The target is Regulator of microtubule dynamics protein 1 from Araneus ventricosus.

Target sequence: MERAVELNPQDSTSYYLIGEWCYAFADMPWYQRKVAAAIFASPPTSTYDEALKYFEKAEETNPLFYSMNLLMMGKCYLKINDKEKAVKYLKQARDYLVKTPDDQKAHEEAEKLLKDLIS

Starting nanobody, numbered sequentially along the chain: QVQLVESGGGSVQAGGSLRLSCVASGDTLRRRPLGWFRQAPGKEREGVAALLPLLGRAYYADSVKGRFTVSLDNAKNTVYLQMNSLKPEDTALYYCAAQEKVSLGLLLPGSYDYWGQGTQVTVSA

This is the structural model for those sequences.
């Protein structure tokens, strides 16, 4: 049985982190899921839809606050087979003004993903 | 850059309860995956409970199902492990731990970056 803990009111950064956790669980490879099933009473699970919900909440709370959030929205849309919205957000991540190492990472990954999608 | 200090260990008879505390300094715990681990003499360290505070989700090893509860007091930057219905096999040195970055190994010791020194729990028959 999974015990609930206090879920604090969230800013954009907190929503992004929640999304990141959900994405990691949704993206878990099968062999890691098998190990988790052997250890946990109730193994962690999530979906790309759940992750997307939190990344979108982060964006709604403070638009354009974080280029990695835009990248992750694009990646979630790819995983749920919405190419149009994936391209939309990947372009925003690619075209985001690079000021930090995270911005550079988001730019590079978004550019790579777009080349595969648009070519 | 997170320092963790456990307390609340001790001796108790089987069927009893204890609450362990882990106070953090140097950074806040609420944005990190948190874990409780234990190591009995002659055994490998094993995961007991994990907490993702922002997600509001807690995860438990099968061996402690329904008996242990993990929680966080954000104001005190302190994670707790409430241990009920204790059994002699729960006797171990208990550690709290935190991950620097999200990792899927929530109950795997190798997935954690910051560790406390441990607090002893002894459960007599």
């Amino acid at each position: 049985m999974e015990r609930a803990v206090e879920l604090n009111p969230q800013d954009s950064t907190s929503y992004y982190l929640i999304g990141e956790w959900c994405y990691a669980f949704a993206d878990m490879p099968w062999y890691q899921r098998k190990v988790a099933a052997a250890i946990f009473a109730s193994p962690p699970t999530s979906t790309y839809d759940e992750a997307l919900k939190y990344f979108e909440k982060a964006e709604e709370t403070n638009p354009l606050f974080y280029s990695m959030n835009l990248l992750m929205m694009g990646k979630c849309y790819l995983k749920i087979n919405d190419k149009e919205k994936a391209v939309k957000y990947l372009k925003q991540a690619r075209d985001y003004l690079v000021k930090t190492p995270d911005d550079q990472k988001a730019h590079e990954e978004a550019e790579k993903l777009l080349k595969d999608l648009i070519s | 850059q997170v320092q963790l200090v456990e307390s609340g260990g001790g001796s108790v008879q089987a069927g009893g309860s204890l609450r362990l505390s882990c106070v953090a300094s140097g950074d806040t715990l609420r944005r990190r995956p948190l874990g409780w681990f234990r190591q009995a003499p002659g055994k490998e360290r094993e995961g007991v409970a994990a907490l993702l505070p922002l997600l509001g989700r807690a995860y438990y090893a099968d061996s402690v199902k329904g008996r242990f509860t993990v929680s966080l007091d954000n104001a005190k930057n302190t994670v707790y492990l409430q241990m009920n219905s204790l059994k002699p096999e729960d006797t171990a040195l208990y550690y709290c731990a935190a991950q620097e970055k999200v990792s899927l190994g929530l109950l795997l010791p190798g997935s954690y970056d910051y560790w406390g020194q441990g607090t002893q729990v002894t459960v007599s028959a």

All structures here are computed models of the two proteins together, and every binding outcome is a prediction drawn from them rather than a measurement.

## Step 1: Positions 107 and 108

The edits Leu107Phe and Leu108Arg, both in the binder's CDR3, leave predicted affinity essentially unchanged. Leu107 lies against the target's Ile39 and Phe40, and the phenylalanine meets the same pair. Leu108 only grazes Ile39, while the arginine finds no lasting partner. A larger ring and a new charge thus engage nothing new, and the starting design remains the parent.

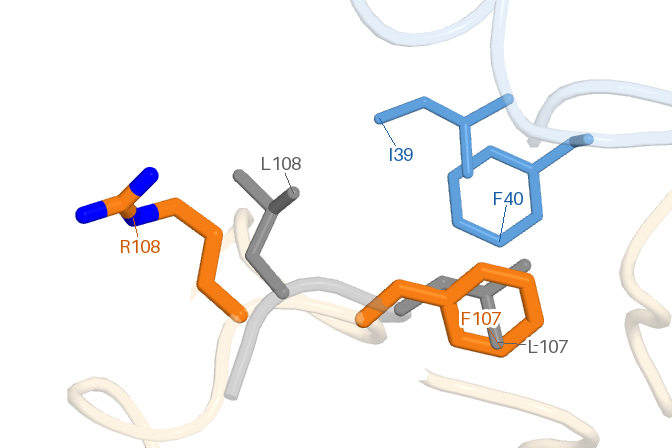
Leu107Phe and Leu108Arg near the target's Ile39 and Phe40, with old side chains in gray, new ones in orange and target residues in blue. Each close-up shows one of several predicted models, with close polar atoms joined by dashes; some don't hold up in repeat predictions, and the text doesn't count them.

## Step 2: Positions 51 and 54

With Leu51Gly and Leu54Pro in CDR2, the design is far less likely to bind, by the model. Leu51 has no stable contact with the target, but Leu54 covers Ser14, Leu17, Ile18 and Trp21 along a target helix. The variant cannot be placed reliably, so its contacts are unknown. Proline shortens the side chain and restricts the backbone, while glycine may loosen the loop's support; either could spoil the fit. Both edits are dropped.

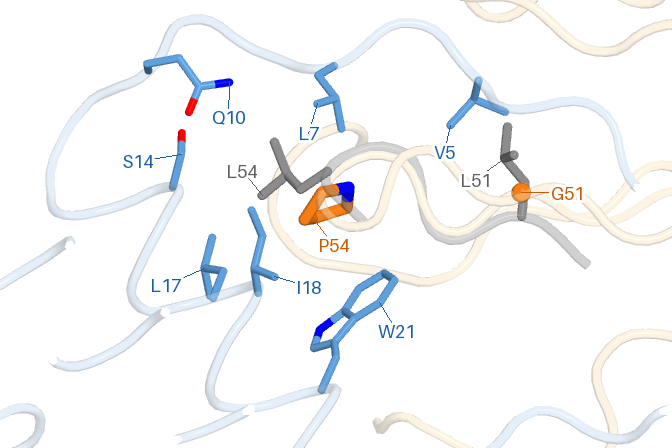
Leu54Pro and Leu51Gly, with target residues including Ser14, Leu17, Ile18 and Trp21.

## Step 3: Positions 55 and 59

Leu55Ile and Tyr59Leu, also in CDR2, make a much poorer predicted binder. In the parent, Leu55 touches the target's Trp21, and Tyr59 rests against Phe40, Pro43 and Pro44 in a target loop. The model finds no dependable arrangement for the variant. Aromatic rings stack well against proline, and leucine lacks that flat face, but isoleucine's branching next to the backbone could also be responsible. The parent is retained.

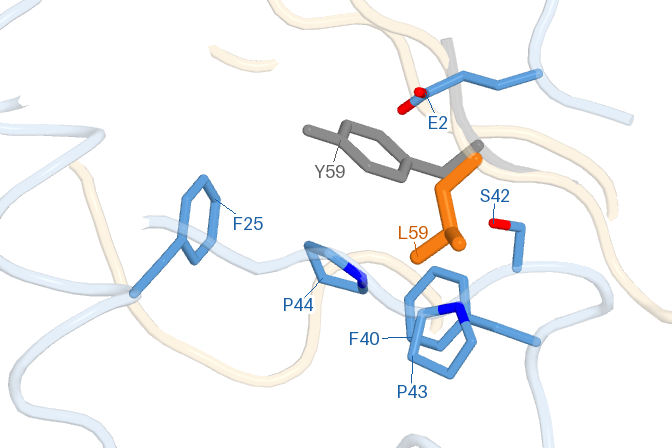
Tyr59Leu laid onto the parent's pose, with target residues including Phe40, Pro43 and Pro44.

## Step 4: Positions 31 and 53

The variant carrying Arg31Leu in CDR1 and Pro53Leu in CDR2 ranks far lower than the parent. Arg31 forms a salt bridge with the target's Asp11 and lies along Thr13 and Leu17. Pro53 makes only glancing contact with Val5, Glu6, Leu7 and Trp21. Again, no trustworthy complex emerges. Leucine cannot pair with aspartate, and removing a proline may relax the shape of CDR2, though the two effects cannot be separated. Neither edit is kept.

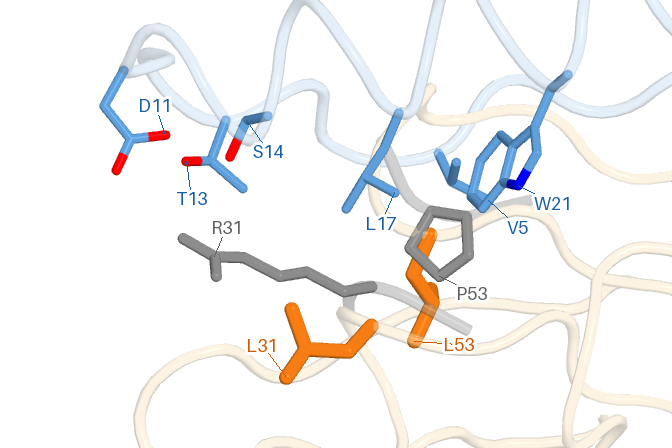
Arg31Leu and Pro53Leu laid onto the parent's pose, with target residues including Asp11, Thr13, Leu17 and Trp21.

## Step 5: Positions 33 and 102

Predicted affinity is higher after Pro33Val in CDR1 and Val102Leu in CDR3. Both binder positions touch the target's Trp21 before and after the change, and Leu102 additionally reaches Glu20. The longer leucine plausibly covers more of the helix beside the tryptophan, although the credit belongs to the pair of edits. This design becomes the parent.

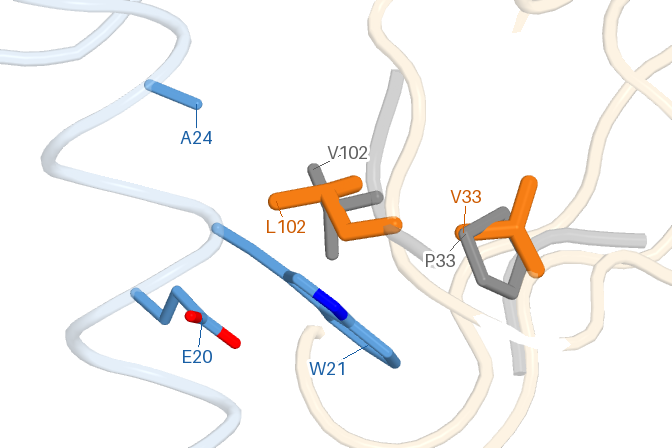
Val102Leu and Pro33Val beside the target's Glu20, Trp21 and Ala24.

## Step 6: Positions 33 and 55

Val33Pro, which restores the original residue, and Leu55Met together give a better predicted binder. Position 33 stays in contact with the target's Trp21. Leu55 meets only that tryptophan, whereas Met55 also extends to Ile18. An unbranched, flexible side chain may settle more easily between these hydrophobic residues, but the returning proline could contribute too. The new parent differs from the start by Leu55Met and Val102Leu.

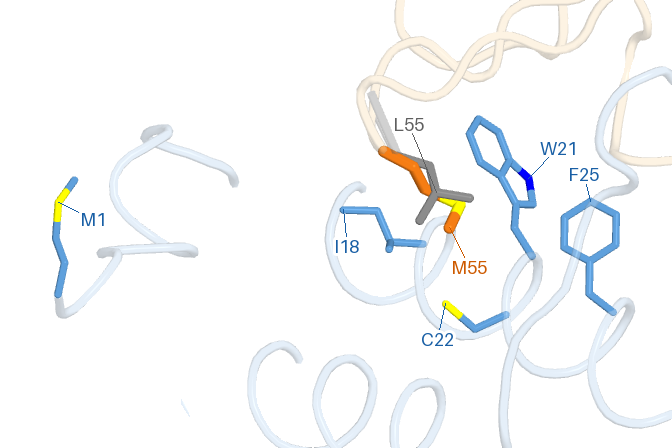
Leu55Met, with target residues including Ile18, Trp21 and Phe25.

## Step 7: Positions 52 and 55

The CDR2 edits Leu52Met and Met55Ile lower the predicted affinity. Met52 keeps the leucine's partners on the target, Trp21 and Phe25, and Ile55 keeps Ile18 and Trp21. Elsewhere, the binder's Tyr59 loses contact with Pro43. So small a change in contacts explains little. Isoleucine at 55 has now appeared in two lower-ranked variants, which suggests an awkward shape, though it is accompanied by another edit each time. The parent stays.

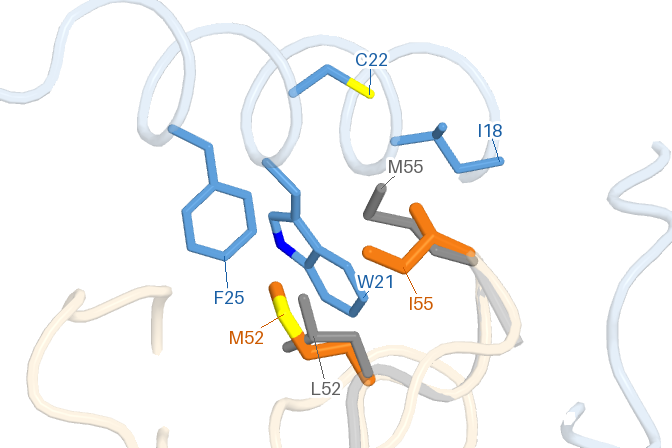
Met55Ile and Leu52Met beside the target's Ile18, Trp21, Cys22 and Phe25.

## Step 8: Position 104

Leu104Pro, in CDR3, ranks about level with the parent. Proline touches the same target residues as leucine, namely Ala24, Phe25 and Met28, and the binder's Leu102 gains contact with Ala24. This nonpolar patch apparently accepts a compact ring as readily as a longer chain. With no clear gain, Leu104 remains.

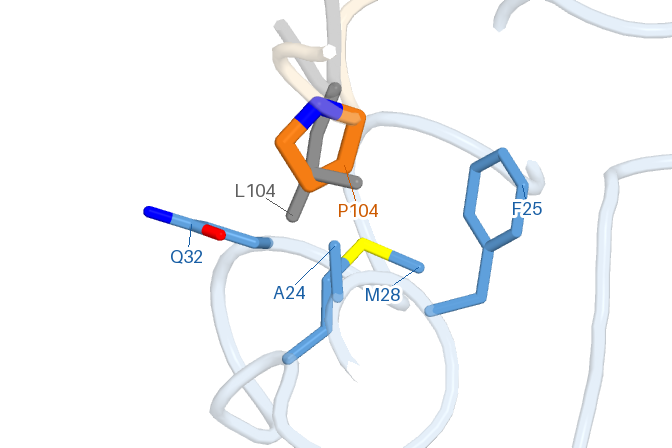
Leu104Pro beside the target's Ala24, Phe25, Met28 and Gln32.

## Step 9: Positions 57 and 104

Combining Arg57Asn in CDR2 with Leu104Trp makes binding far less likely, by the model. Arg57 forms a salt bridge with the target's Glu50; the short, neutral asparagine merely brushes Met1 and Glu2. Trp104 keeps Ala24, Phe25 and Met28 and adds Pro43, but the whole binder shifts. Its Leu108 picks up Phe40, while Tyr59 loses that residue, Leu54 leaves Ser14, and Arg31 gives up a hydrogen bond to Ser14.

The missing charge pair, the bulky indole or both may displace the binder, and the added contacts evidently do not compensate. The edits are discarded.

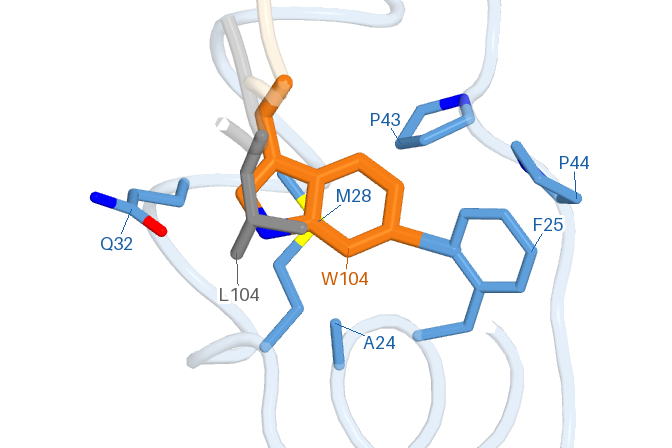
Leu104Trp, with target residues including Ala24, Phe25, Met28 and Pro43.

## Step 10: Position 52

Leu52Glu yields a much poorer predicted binder. Leu52 sits against the target's Trp21 and Phe25, and with glutamate in its place the model settles on no convincing complex. Because the edit is made alone, the loss can be assigned to this position. The likely cause is the cost of stripping water from a carboxylate beside two aromatic rings that offer no opposite charge. The parent is unchanged.

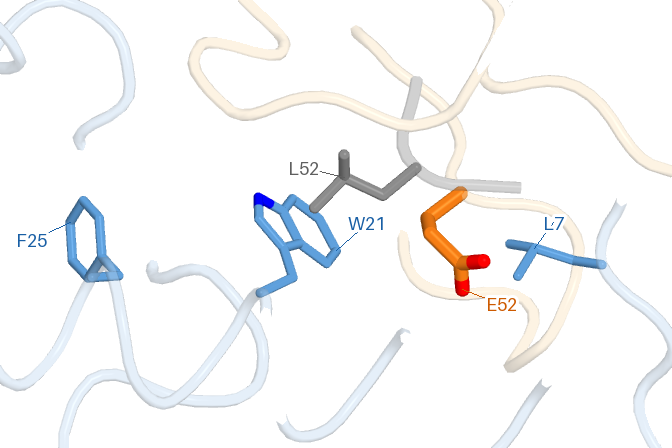
Leu52Glu near the target's Leu7, Trp21 and Phe25.

## Step 11: Position 104

With Leu104Val alone, predicted affinity is higher. Valine retains the target's Ala24, Phe25 and Met28, and the only change elsewhere is a lost hydrogen bond from the binder's Arg30 to Ser14. The contacts do not account for the gain. A subtle difference in fit is possible, but smaller size is not enough to explain it, since proline brought no benefit. Val104 is carried forward in the new parent.

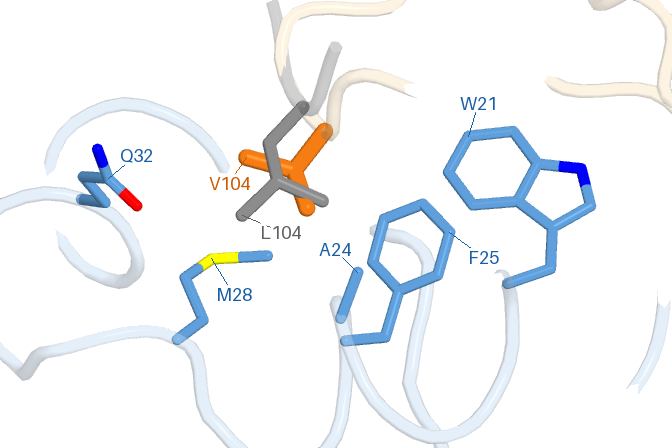
Leu104Val, with target residues including Ala24, Phe25 and Met28.

## Step 12: Positions 52 and 107

The design with Leu52Met and Leu107Gly ranks higher than its parent. Met52 preserves the hydrophobic contact with the target's Trp21 and Phe25, while Gly107 only skims Ile39 and Phe40, which the leucine covered. Other binder residues adjust: Ala50 meets Phe40, Leu108 meets Val35, and Lys65 forms a hydrogen bond to Ser42. Pro33 loses Trp21, and Asp62 loses its backbone hydrogen bond with Ile39.

Removing the side chain at 107 may let its neighbors settle differently against the target. Neither edit is tested alone, however, and Met52 was also part of the lower-ranked variant in step 7. Both edits pass into the parent.

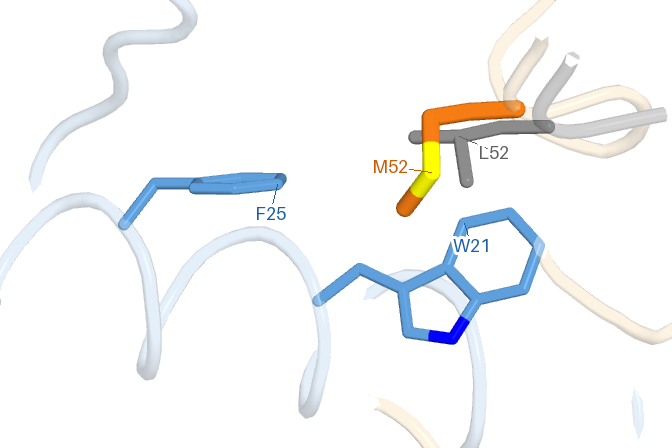
Leu52Met beside the target's Trp21 and Phe25.

## Step 13: Position 54

Leu54Phe leaves the design less likely to bind, by the model. Phenylalanine keeps the target's Ser14, Leu17 and Trp21 but not Ile18. The binder's Arg31 also loses both its salt bridge with Asp11 and its contact with Thr13. The rigid ring is hydrophobic, like leucine, but seems to fit this helix less well and to disturb CDR1 nearby. Leu54 is retained.

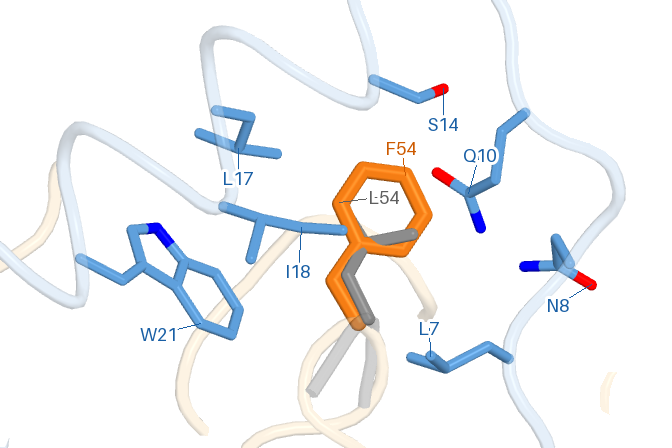
Leu54Phe, with target residues including Ser14, Leu17, Ile18 and Trp21.

## Step 14: Positions 30 and 54

Pairing Arg30Phe in CDR1 with Leu54Phe results in lower predicted affinity. Position 30 is peripheral in both forms: arginine lightly touches the target's Gln10, Ser14 and Trp21, and phenylalanine Val5 and Glu6. Phe54 here keeps all of leucine's partners, including Ile18. The binder's Pro33 regains Trp21 as Pro53 loses it, and Arg31 again parts from Asp11 and Thr13.

Both Phe54 variants therefore share the disruption at Arg31, making it a likelier explanation than the loss of Ile18. The parent stands.

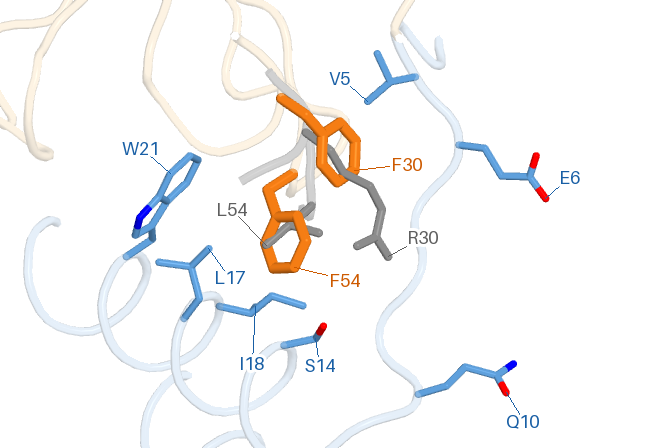
Leu54Phe and Arg30Phe, with target residues including Val5, Glu6, Ser14, Leu17, Ile18 and Trp21.

## Step 15: Position 104

Returning to leucine with Val104Leu makes no clear difference to the ranking. Leucine adds the target's Gln32 to Ala24, Phe25 and Met28, while the binder's Pro33 gains Trp21 and Met55 gains Phe25. These extra contacts bring no predicted benefit. Valine's advantage in step 11 does not reappear, so it may depend on the surrounding residues. The parent keeps Val104.

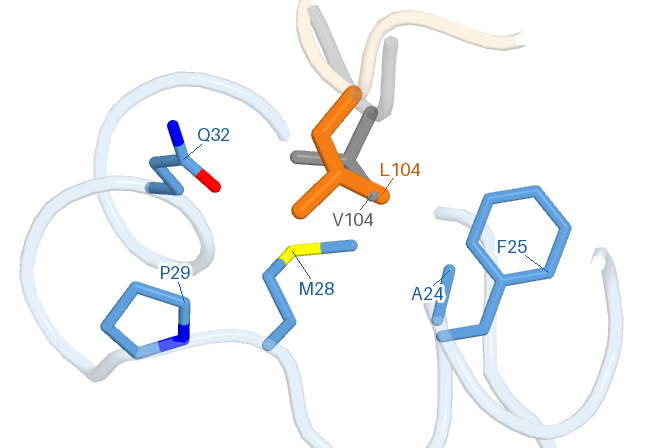
Val104Leu, with target residues including Ala24, Phe25, Met28 and Gln32.

## The resulting design

The best design overall comes from step 12 and carries Leu52Met, Leu55Met, Val102Leu, Leu104Val and Leu107Gly. It is a far better predicted binder than the start, and its interface is modeled with confidence.

Final sequence: QVQLVESGGGSVQAGGSLRLSCVASGDTLRRRPLGWFRQAPGKEREGVAALMPLMGRAYYADSVKGRFTVSLDNAKNTVYLQMNSLKPEDTALYYCAAQEKLSVGLGLPGSYDYWGQGTQVTVSA

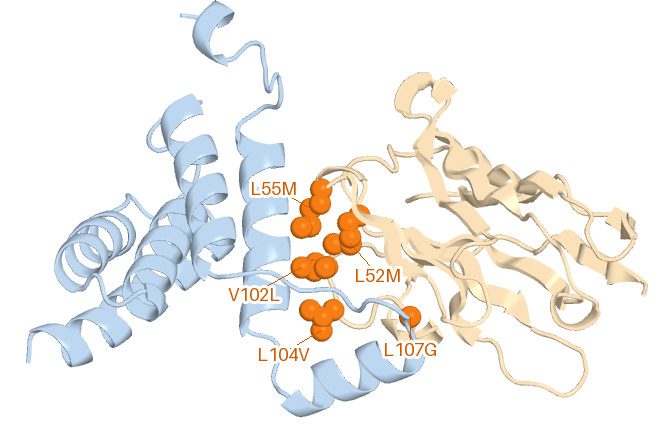
The whole final complex, with the target in pale blue, the binder in pale orange and side chains that differ from the start as orange spheres.

## What the target asks of a binder

The predictions favor moderately sized nonpolar side chains around the target's Trp21 and Phe25. In the binder, these are methionine or leucine at 52, leucine at 54, methionine at 55 and leucine at 102, supported by Pro53 and Leu106. Position 104, facing Ala24, Phe25 and Met28, accepts valine, leucine or proline, with valine preferred in one background.

Around this core, the favored designs keep binder Arg31 paired with target Asp11, and Arg57 with Glu50. Binder Tyr59 covers Phe40, Pro43 and Pro44, while framework residues Tyr60 and Lys65 make hydrogen bonds to Ala41 and Ser42 in the same target loop. Position 107 can do without a side chain, at least alongside Met52.

The clearest things to avoid are glutamate at 52 and phenylalanine at 54, each of which lowers predicted affinity on its own. Gly51, Leu53, Pro54, Ile55, Trp104 and replacements of Arg31, Arg57 or Tyr59 are suspect, although they fare poorly only in paired edits. Overall, the model favors a well-fitting hydrophobic core with both salt bridges intact over added bulk.